The target is a phage gp6-like head-tail connector protein from Dyadobacter. Its binding site consists mostly of strands and neighboring loops, where small polar side chains lie among charged residues and an exposed phenylalanine.

Target sequence: MNTYPVLKTKYTSSPVTVEQAKNWLRLDIPDFTEDDSKIQDLINAAVSYVEKECNLSLGVSTYEWYTDCLPCKFADTCNVTSIFSIEQEIDDDFVSIADTEYKRIPTSETTSRIRWKSSFKATGSFFRTTFTAGYDEGKIPHRLLQAVRALIAEWYDDPGDYVREKKTMADRLLQPYVIAYAG

The starting design is a 66-residue minibinder: SATENKLYTMVSQLQNLEEAKDGVLVTADGKKYTAEEIRQFIEENKDEYPLEAKKLKEVLERALNQ

Its first helix lies across target K8, T9, T62, T81 and F84, while its third helix reaches target F84 and D99. Each step mutates the reference, meaning the best design so far, and residues belong to the binder unless labelled as the target's. All structures and outcomes are computed, and none has been confirmed by experiment.

## Step 1: N16→L

N16, in the first helix, hydrogen-bonds to target R104 and the backbone of target T81. With N16→L, predicted affinity decreases sharply, and the binder cannot be placed reliably. Leucine is similar in size but lacks the amide, which suggests that this position needs hydrogen bonding.

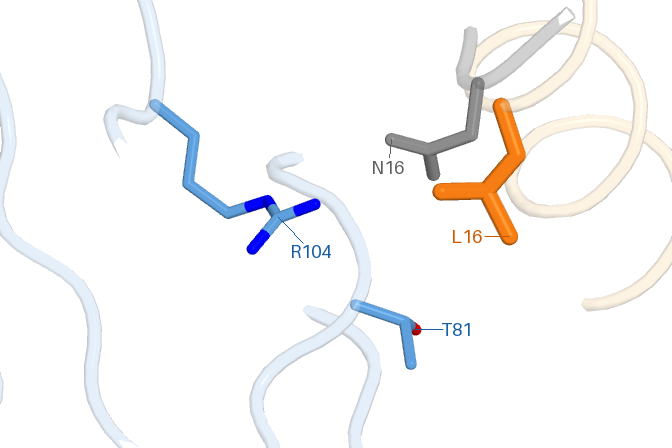
N16→L beside target T81 and R104, with the old side chain gray, the new one orange and target residues blue. Dashes in these pictures mark polar contacts in a single prediction; the text goes by what most predictions agree on, which may be fewer bonds.

## Step 2: K21→Y

K21 sits in a loop and has no lasting contact with the target. The modelled interaction gets stronger with K21→Y, and this variant becomes the reference. The tyrosine does not engage the target either, so the contacts leave the gain unexplained.

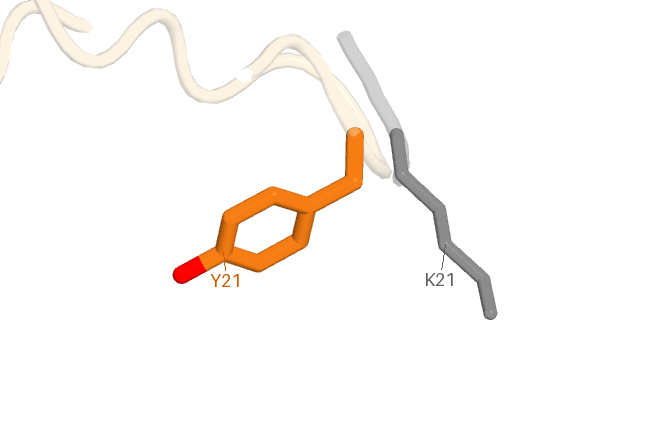
K21→Y, with no target residue near enough to show.

## Step 3: Y8→F + K55→E

Y8, in the first helix, rests against target K8, T62 and F84. K55, in the third, lies against target F84, hydrogen-bonds to its backbone and forms a salt bridge with target D99. The pair is computed to be highly unfavorable and yields no dependable complex. Reversing the charge near target D99 is a plausible cause, although the lost tyrosine hydroxyl may contribute.

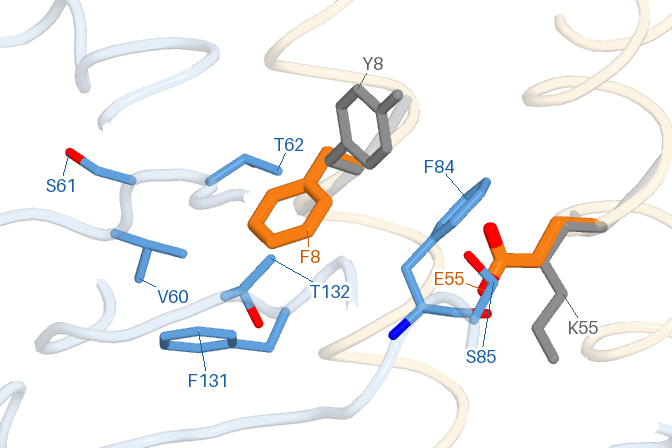
Y8→F + K55→E overlaid on the earlier pose, near target T62, F84 and S85.

## Step 4: K31→V

K31, on the second strand, forms a salt bridge with target E137. K31→V is predicted to diminish binding. Valine keeps no regular contact with the target, so the cost probably comes from losing the charge pair.

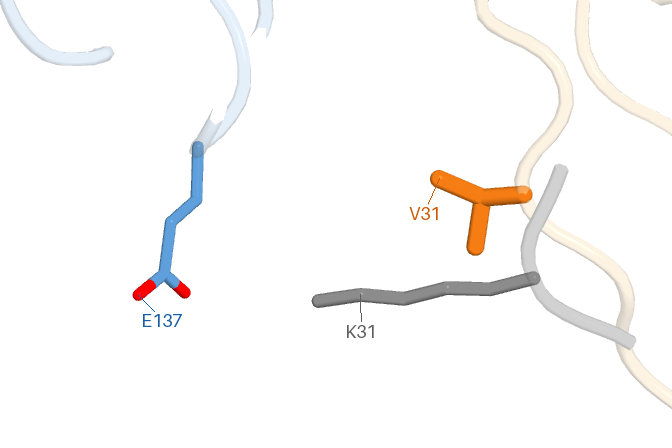
K31→V beside target E137.

## Step 5: S1→K + L51→F

The terminal S1 grazes target T9, and L51 in the third helix just reaches target F84. Predicted affinity decreases when both are mutated. K1 remains marginal, while F51 settles against target F84. The added aromatic contact does not explain the decline, and either mutation could be responsible.

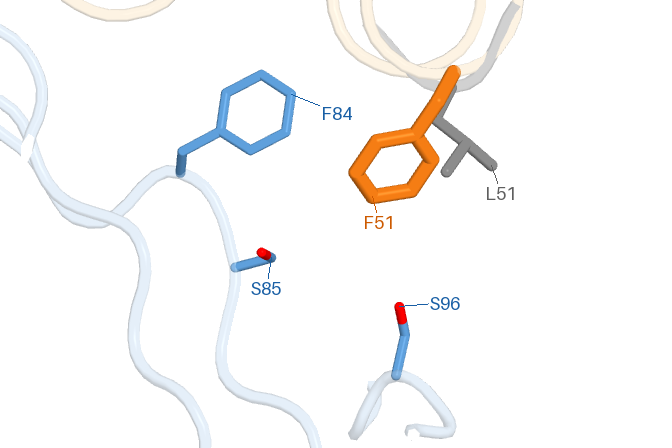
L51→F near target F84, S85 and S96.

## Step 6: N5→Q + E48→K

N5, in the first helix, leans on target T9, whereas E48, in the second, has no persistent partner. The combination is predicted to boost binding, and both mutations enter the reference.

Q5 hydrogen-bonds to target T9 and T62 and to the backbone of target V60 and T62, while fitting against target T9 and S61. K48 stays unengaged, and D29 loses contact with target K139. Glutamine's extra methylene probably brings its amide within reach of the target strand, although this step does not separate the mutations.

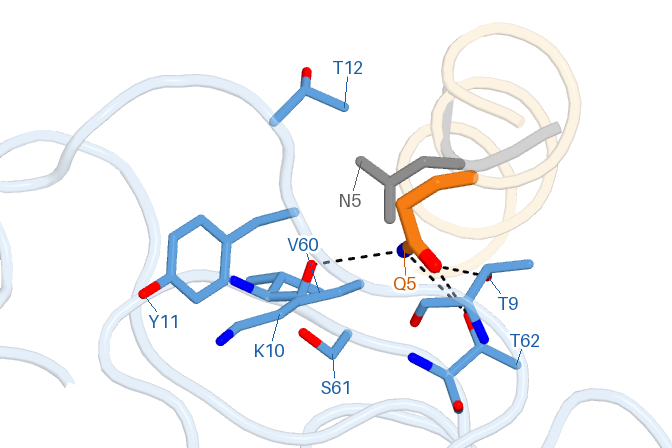
N5→Q among target T9, V60, S61 and T62.

## Step 7: Q5→D + Y8→E

Q5 holds its new hydrogen-bond network, while Y8 hydrogen-bonds to target K8 and lies against target K8, T62, F84 and T130. With acids at both positions, the modelled interaction gets much weaker, and no credible arrangement emerges. Shortening one side chain and removing the other's ring likely dismantles the center of the interface, where new charges would be costly to bury.

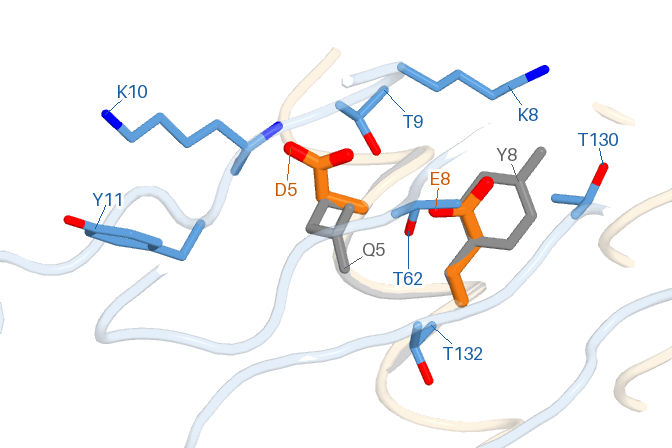
Q5→D + Y8→E overlaid on the earlier pose, near target K8, T9, T62 and T130.

## Step 8: Q5→S + S12→N

Q5 bonds to target T9, V60 and T62, and S12, further along the helix, hydrogen-bonds to target T81. Mutating both greatly decreases predicted affinity. N12 bonds to target T81, S82 and T132, but S5 only brushes target T9 and K10. Serine seems too short to replace glutamine, and the richer contacts at position 12 bring no evident rescue.

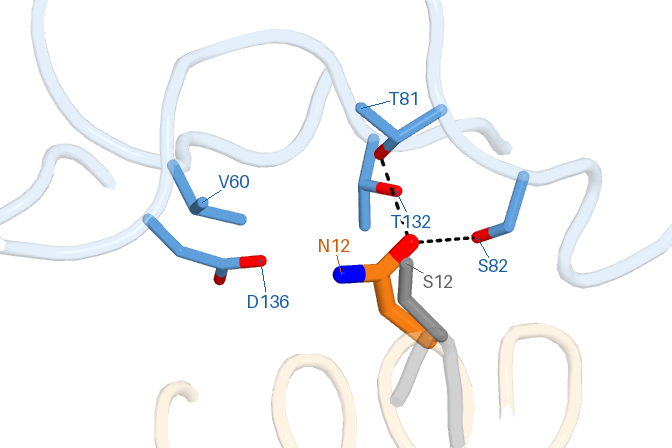
S12→N near target T81, S82 and T132.

## Step 9: Y8→K

Y8, whose ring lies among target K8, T62, F84 and T130, now changes alone. Y8→K is computed to be strongly unfavorable. The lysine retains target T62 and F84, but E4 loses its contacts with target K8 and T9, and Q5 its bond to target T9. New contacts from binder T9 to target V60 and from D29 to target K139 do not compensate. A flexible cation probably fills this surface poorly and may repel target K8.

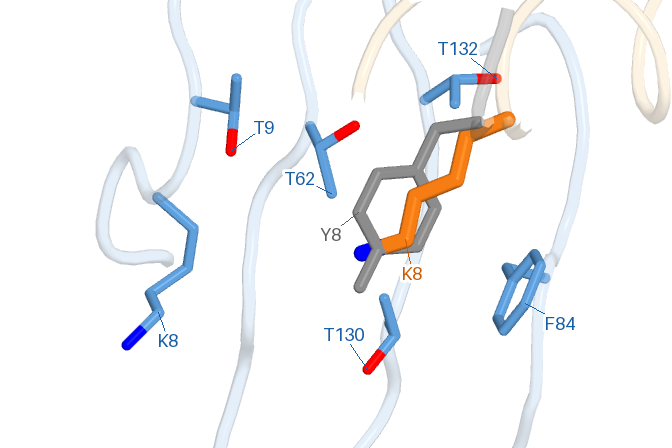
Y8→K among target K8, T62, F84 and T130.

## Step 10: E52→K

E52, in the third helix, sits against target F84. The modelled interaction gets weaker with E52→K. Lysine preserves that contact and A2 gains one with target T12, but the salt bridge from E4 to target K8 disappears. The charge reversal may therefore act indirectly.

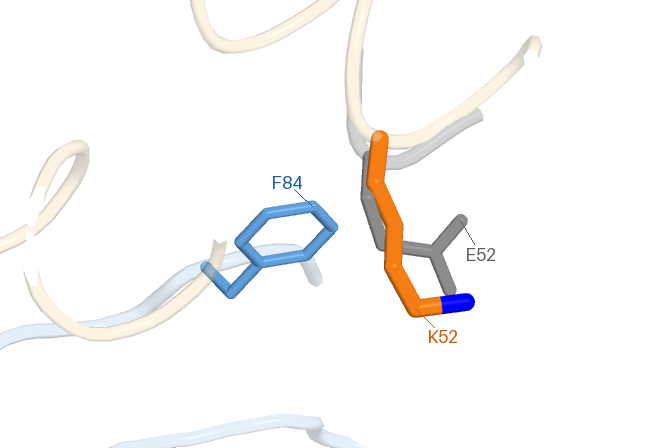
E52→K beside target F84.

## Step 11: D29→G + A63→V

The loop residue D29 presses against target D136, bringing like charges together, while A63 in the third helix has no stable target contact. Predicted affinity increases, and both mutations are carried forward. G29 skims target D136, E137 and K139, V63 remains uninvolved, and A2 meets target T12. Relief of repulsion is the likeliest explanation, though neither mutation is tested alone.

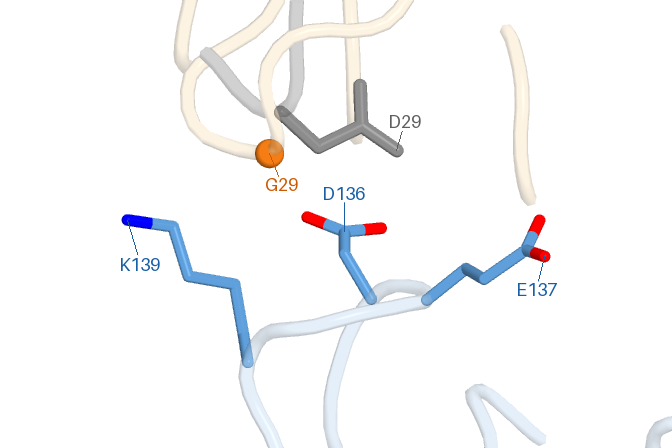
D29→G near target D136, E137 and K139.

## Step 12: E4→F + Q5→K

In the current reference, E4 of the first helix rests on target T9, and Q5 bonds to target T9, V60 and T62. Replacing both is predicted to diminish binding severely, leaving the binder's placement uncertain. Lysine cannot accept hydrogen bonds as glutamine does, and phenylalanine removes an acid near target K8. Either could contribute.

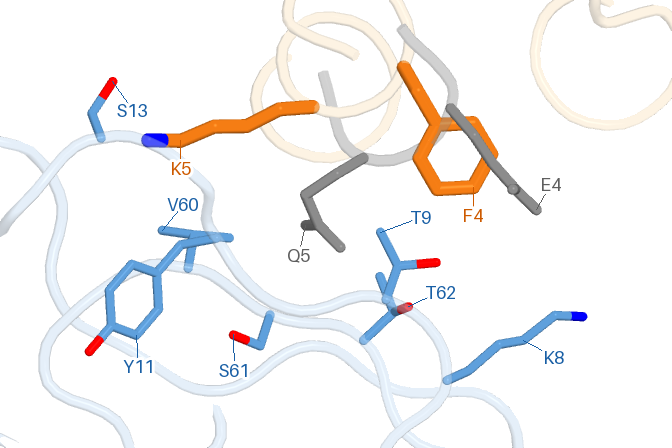
E4→F + Q5→K near target K8, T9, V60 and T62.

## Step 13: K6→E + A28→V

K6, in the first helix, makes no sustained contact, and A28, on the first strand, lightly touches target K139. The pair is computed to be favorable and joins the reference. E6 has no regular partner and V28 only grazes target E137, so direct contacts offer little explanation.

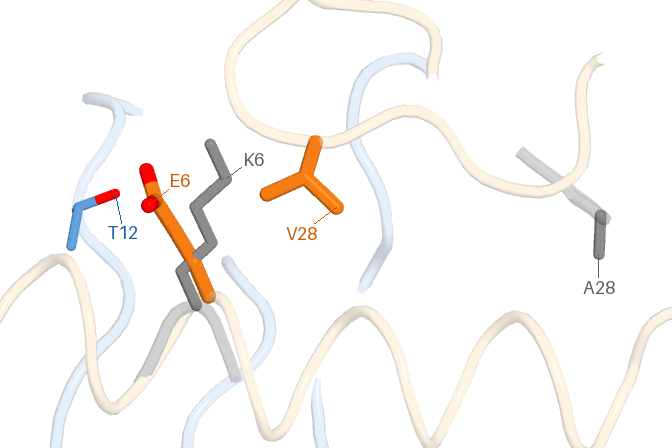
K6→E + A28→V with target T12, the old binder overlaid on the new pose.

## Step 14: Q5→V

Q5 lies against target T9, K10 and S61 and bonds to target V60 and T62. Predicted affinity decreases with Q5→V. Valine contacts target Y11 instead. E4, Y8 and Q15 gain hydrogen bonds, but the E4 salt bridge is lost, as is the packing of A2 against target T12 and of Y8 against target K8. This single mutation supports a specific role for the glutamine amide.

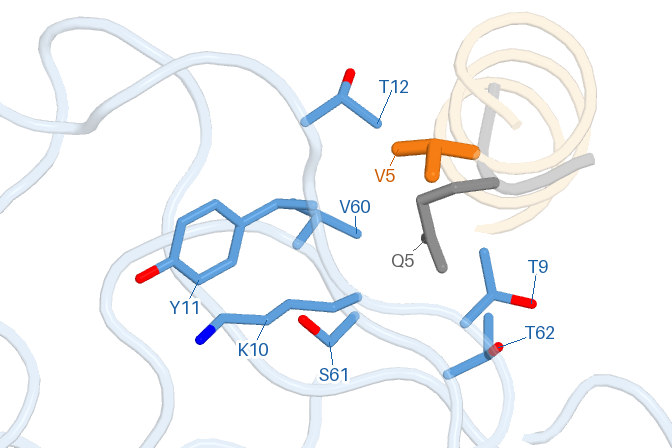
Q5→V among target T9, Y11, V60 and T62.

## Step 15: N16→D

N16 now hydrogen-bonds only to the backbone of target T81. With N16→D, the modelled interaction gets weaker. Aspartate forms a salt bridge with target R104 but gives up the backbone bond. Together with the leucine result, this suggests a need for a hydrogen-bond donor, which neither replacement side chain supplies.

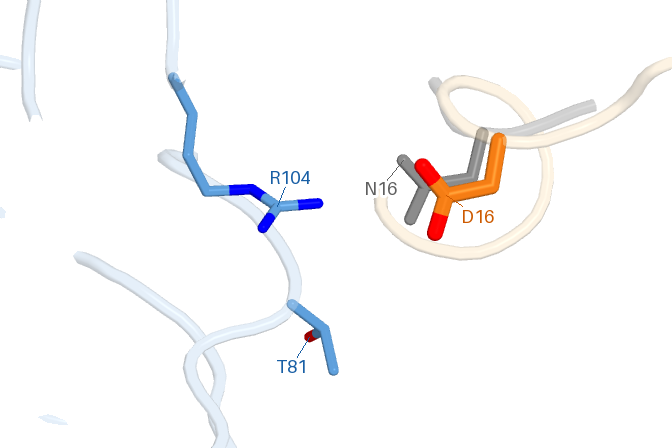
N16→D beside target T81 and R104.

## Step 16: E4→D + E52→D

E4 forms a salt bridge with target K8, and E52 adjoins target F84. Shortening both acids is computed to be very unfavorable. D52 still meets target F84, but D4 loses the bridge and scarcely reaches target T9. The binder shifts, separating Q5 from target K10 and Y8 from target K8. Since charge is conserved, reach appears to matter at one or both positions.

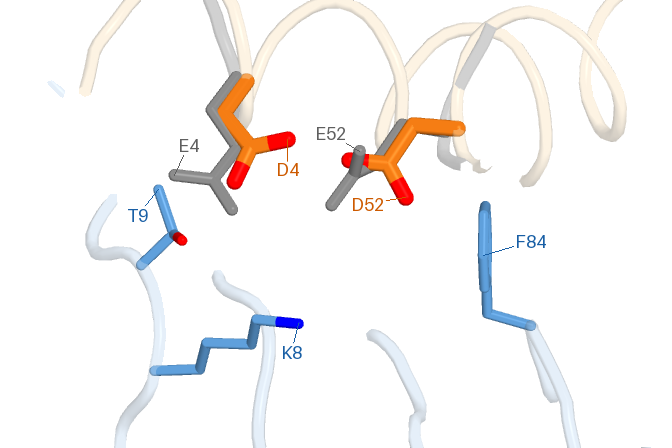
E4→D + E52→D near target K8, T9 and F84.

## Step 17: Y8→F + T9→A

Y8 nestles against target K8, T62 and F84, while its neighbor, binder T9, brushes target V60 and D136. These mutations are predicted to diminish binding. F8 keeps the ring's contacts and A9 still grazes target V60, but Q5 loses target K10 and its bond to the backbone of target T62. The tyrosine hydroxyl or the threonine may help position the helix.

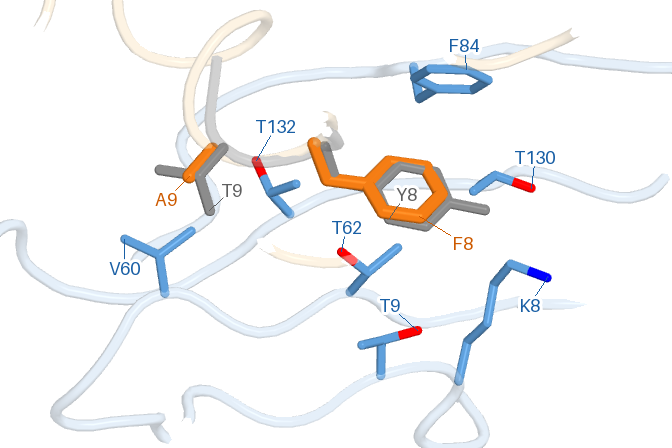
Y8→F + T9→A near target K8, V60, T62 and F84.

## Step 18: E4→N + V28→A

E4 pairs with target K8, and V28 makes glancing contact with target E137. Introducing asparagine and restoring alanine decreases predicted affinity. N4 only skims target T9, A28 has no lasting contact, and Y8 parts from target K8. As in step 16, the missing salt bridge is a likely cause, though the accompanying mutation may share the cost.

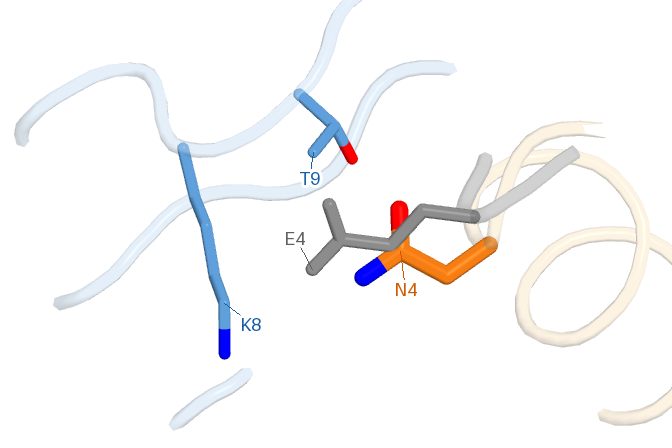
E4→N beside target K8 and T9.

## What the target wants from a binder

The best design is the reference established in step 13, with a predicted affinity far above that of the start. It carries N5→Q + K6→E + K21→Y + A28→V + D29→G + E48→K + A63→V.

Final sequence: SATEQELYTMVSQLQNLEEAYDGVLVTVGGKKYTAEEIRQFIEENKDKYPLEAKKLKEVLERVLNQ

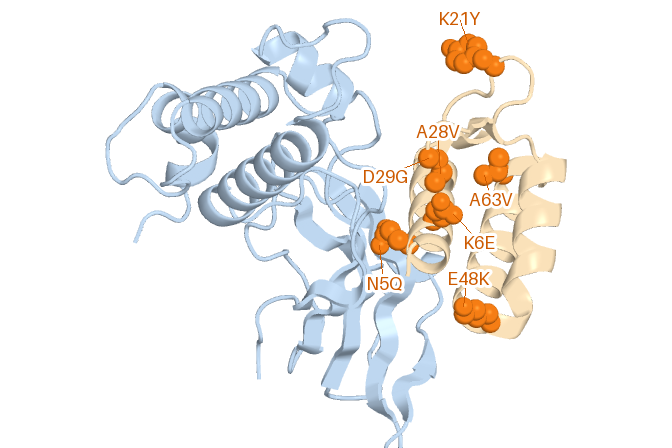
The final complex, with the target pale blue, the binder pale orange and side chains that differ from the start as orange spheres.

The predictions favor an interface carried by the first helix. Position 4 suits a glutamate long enough to reach target K8, and position 5 a glutamine that bonds to target V60 and T62. Position 8 favors a tyrosine spanning target K8, T62 and F84, and position 16 an asparagine that bonds to the backbone of target T81. S12 and Q13 add hydrogen bonds to target T81 and D136, respectively.

In the model, V11, E52 and K55 surround target F84, while K55 and R62 pair with target D99, although of these only E52 is tested alone. Near the acidic target D136 and E137, the predictions favor keeping K31 and appear to prefer glycine to aspartate at position 29. The backbones of G29 and G30 bond to target E137 in the final complex.

The predictions argue against shortening the polar side chains at positions 4 and 5, exchanging the interface amides for hydrophobic or charged groups, replacing the ring at position 8 with a charge, and bringing like charges together. A new contact often fails to raise predicted affinity when an existing bond to the target backbone is lost in exchange.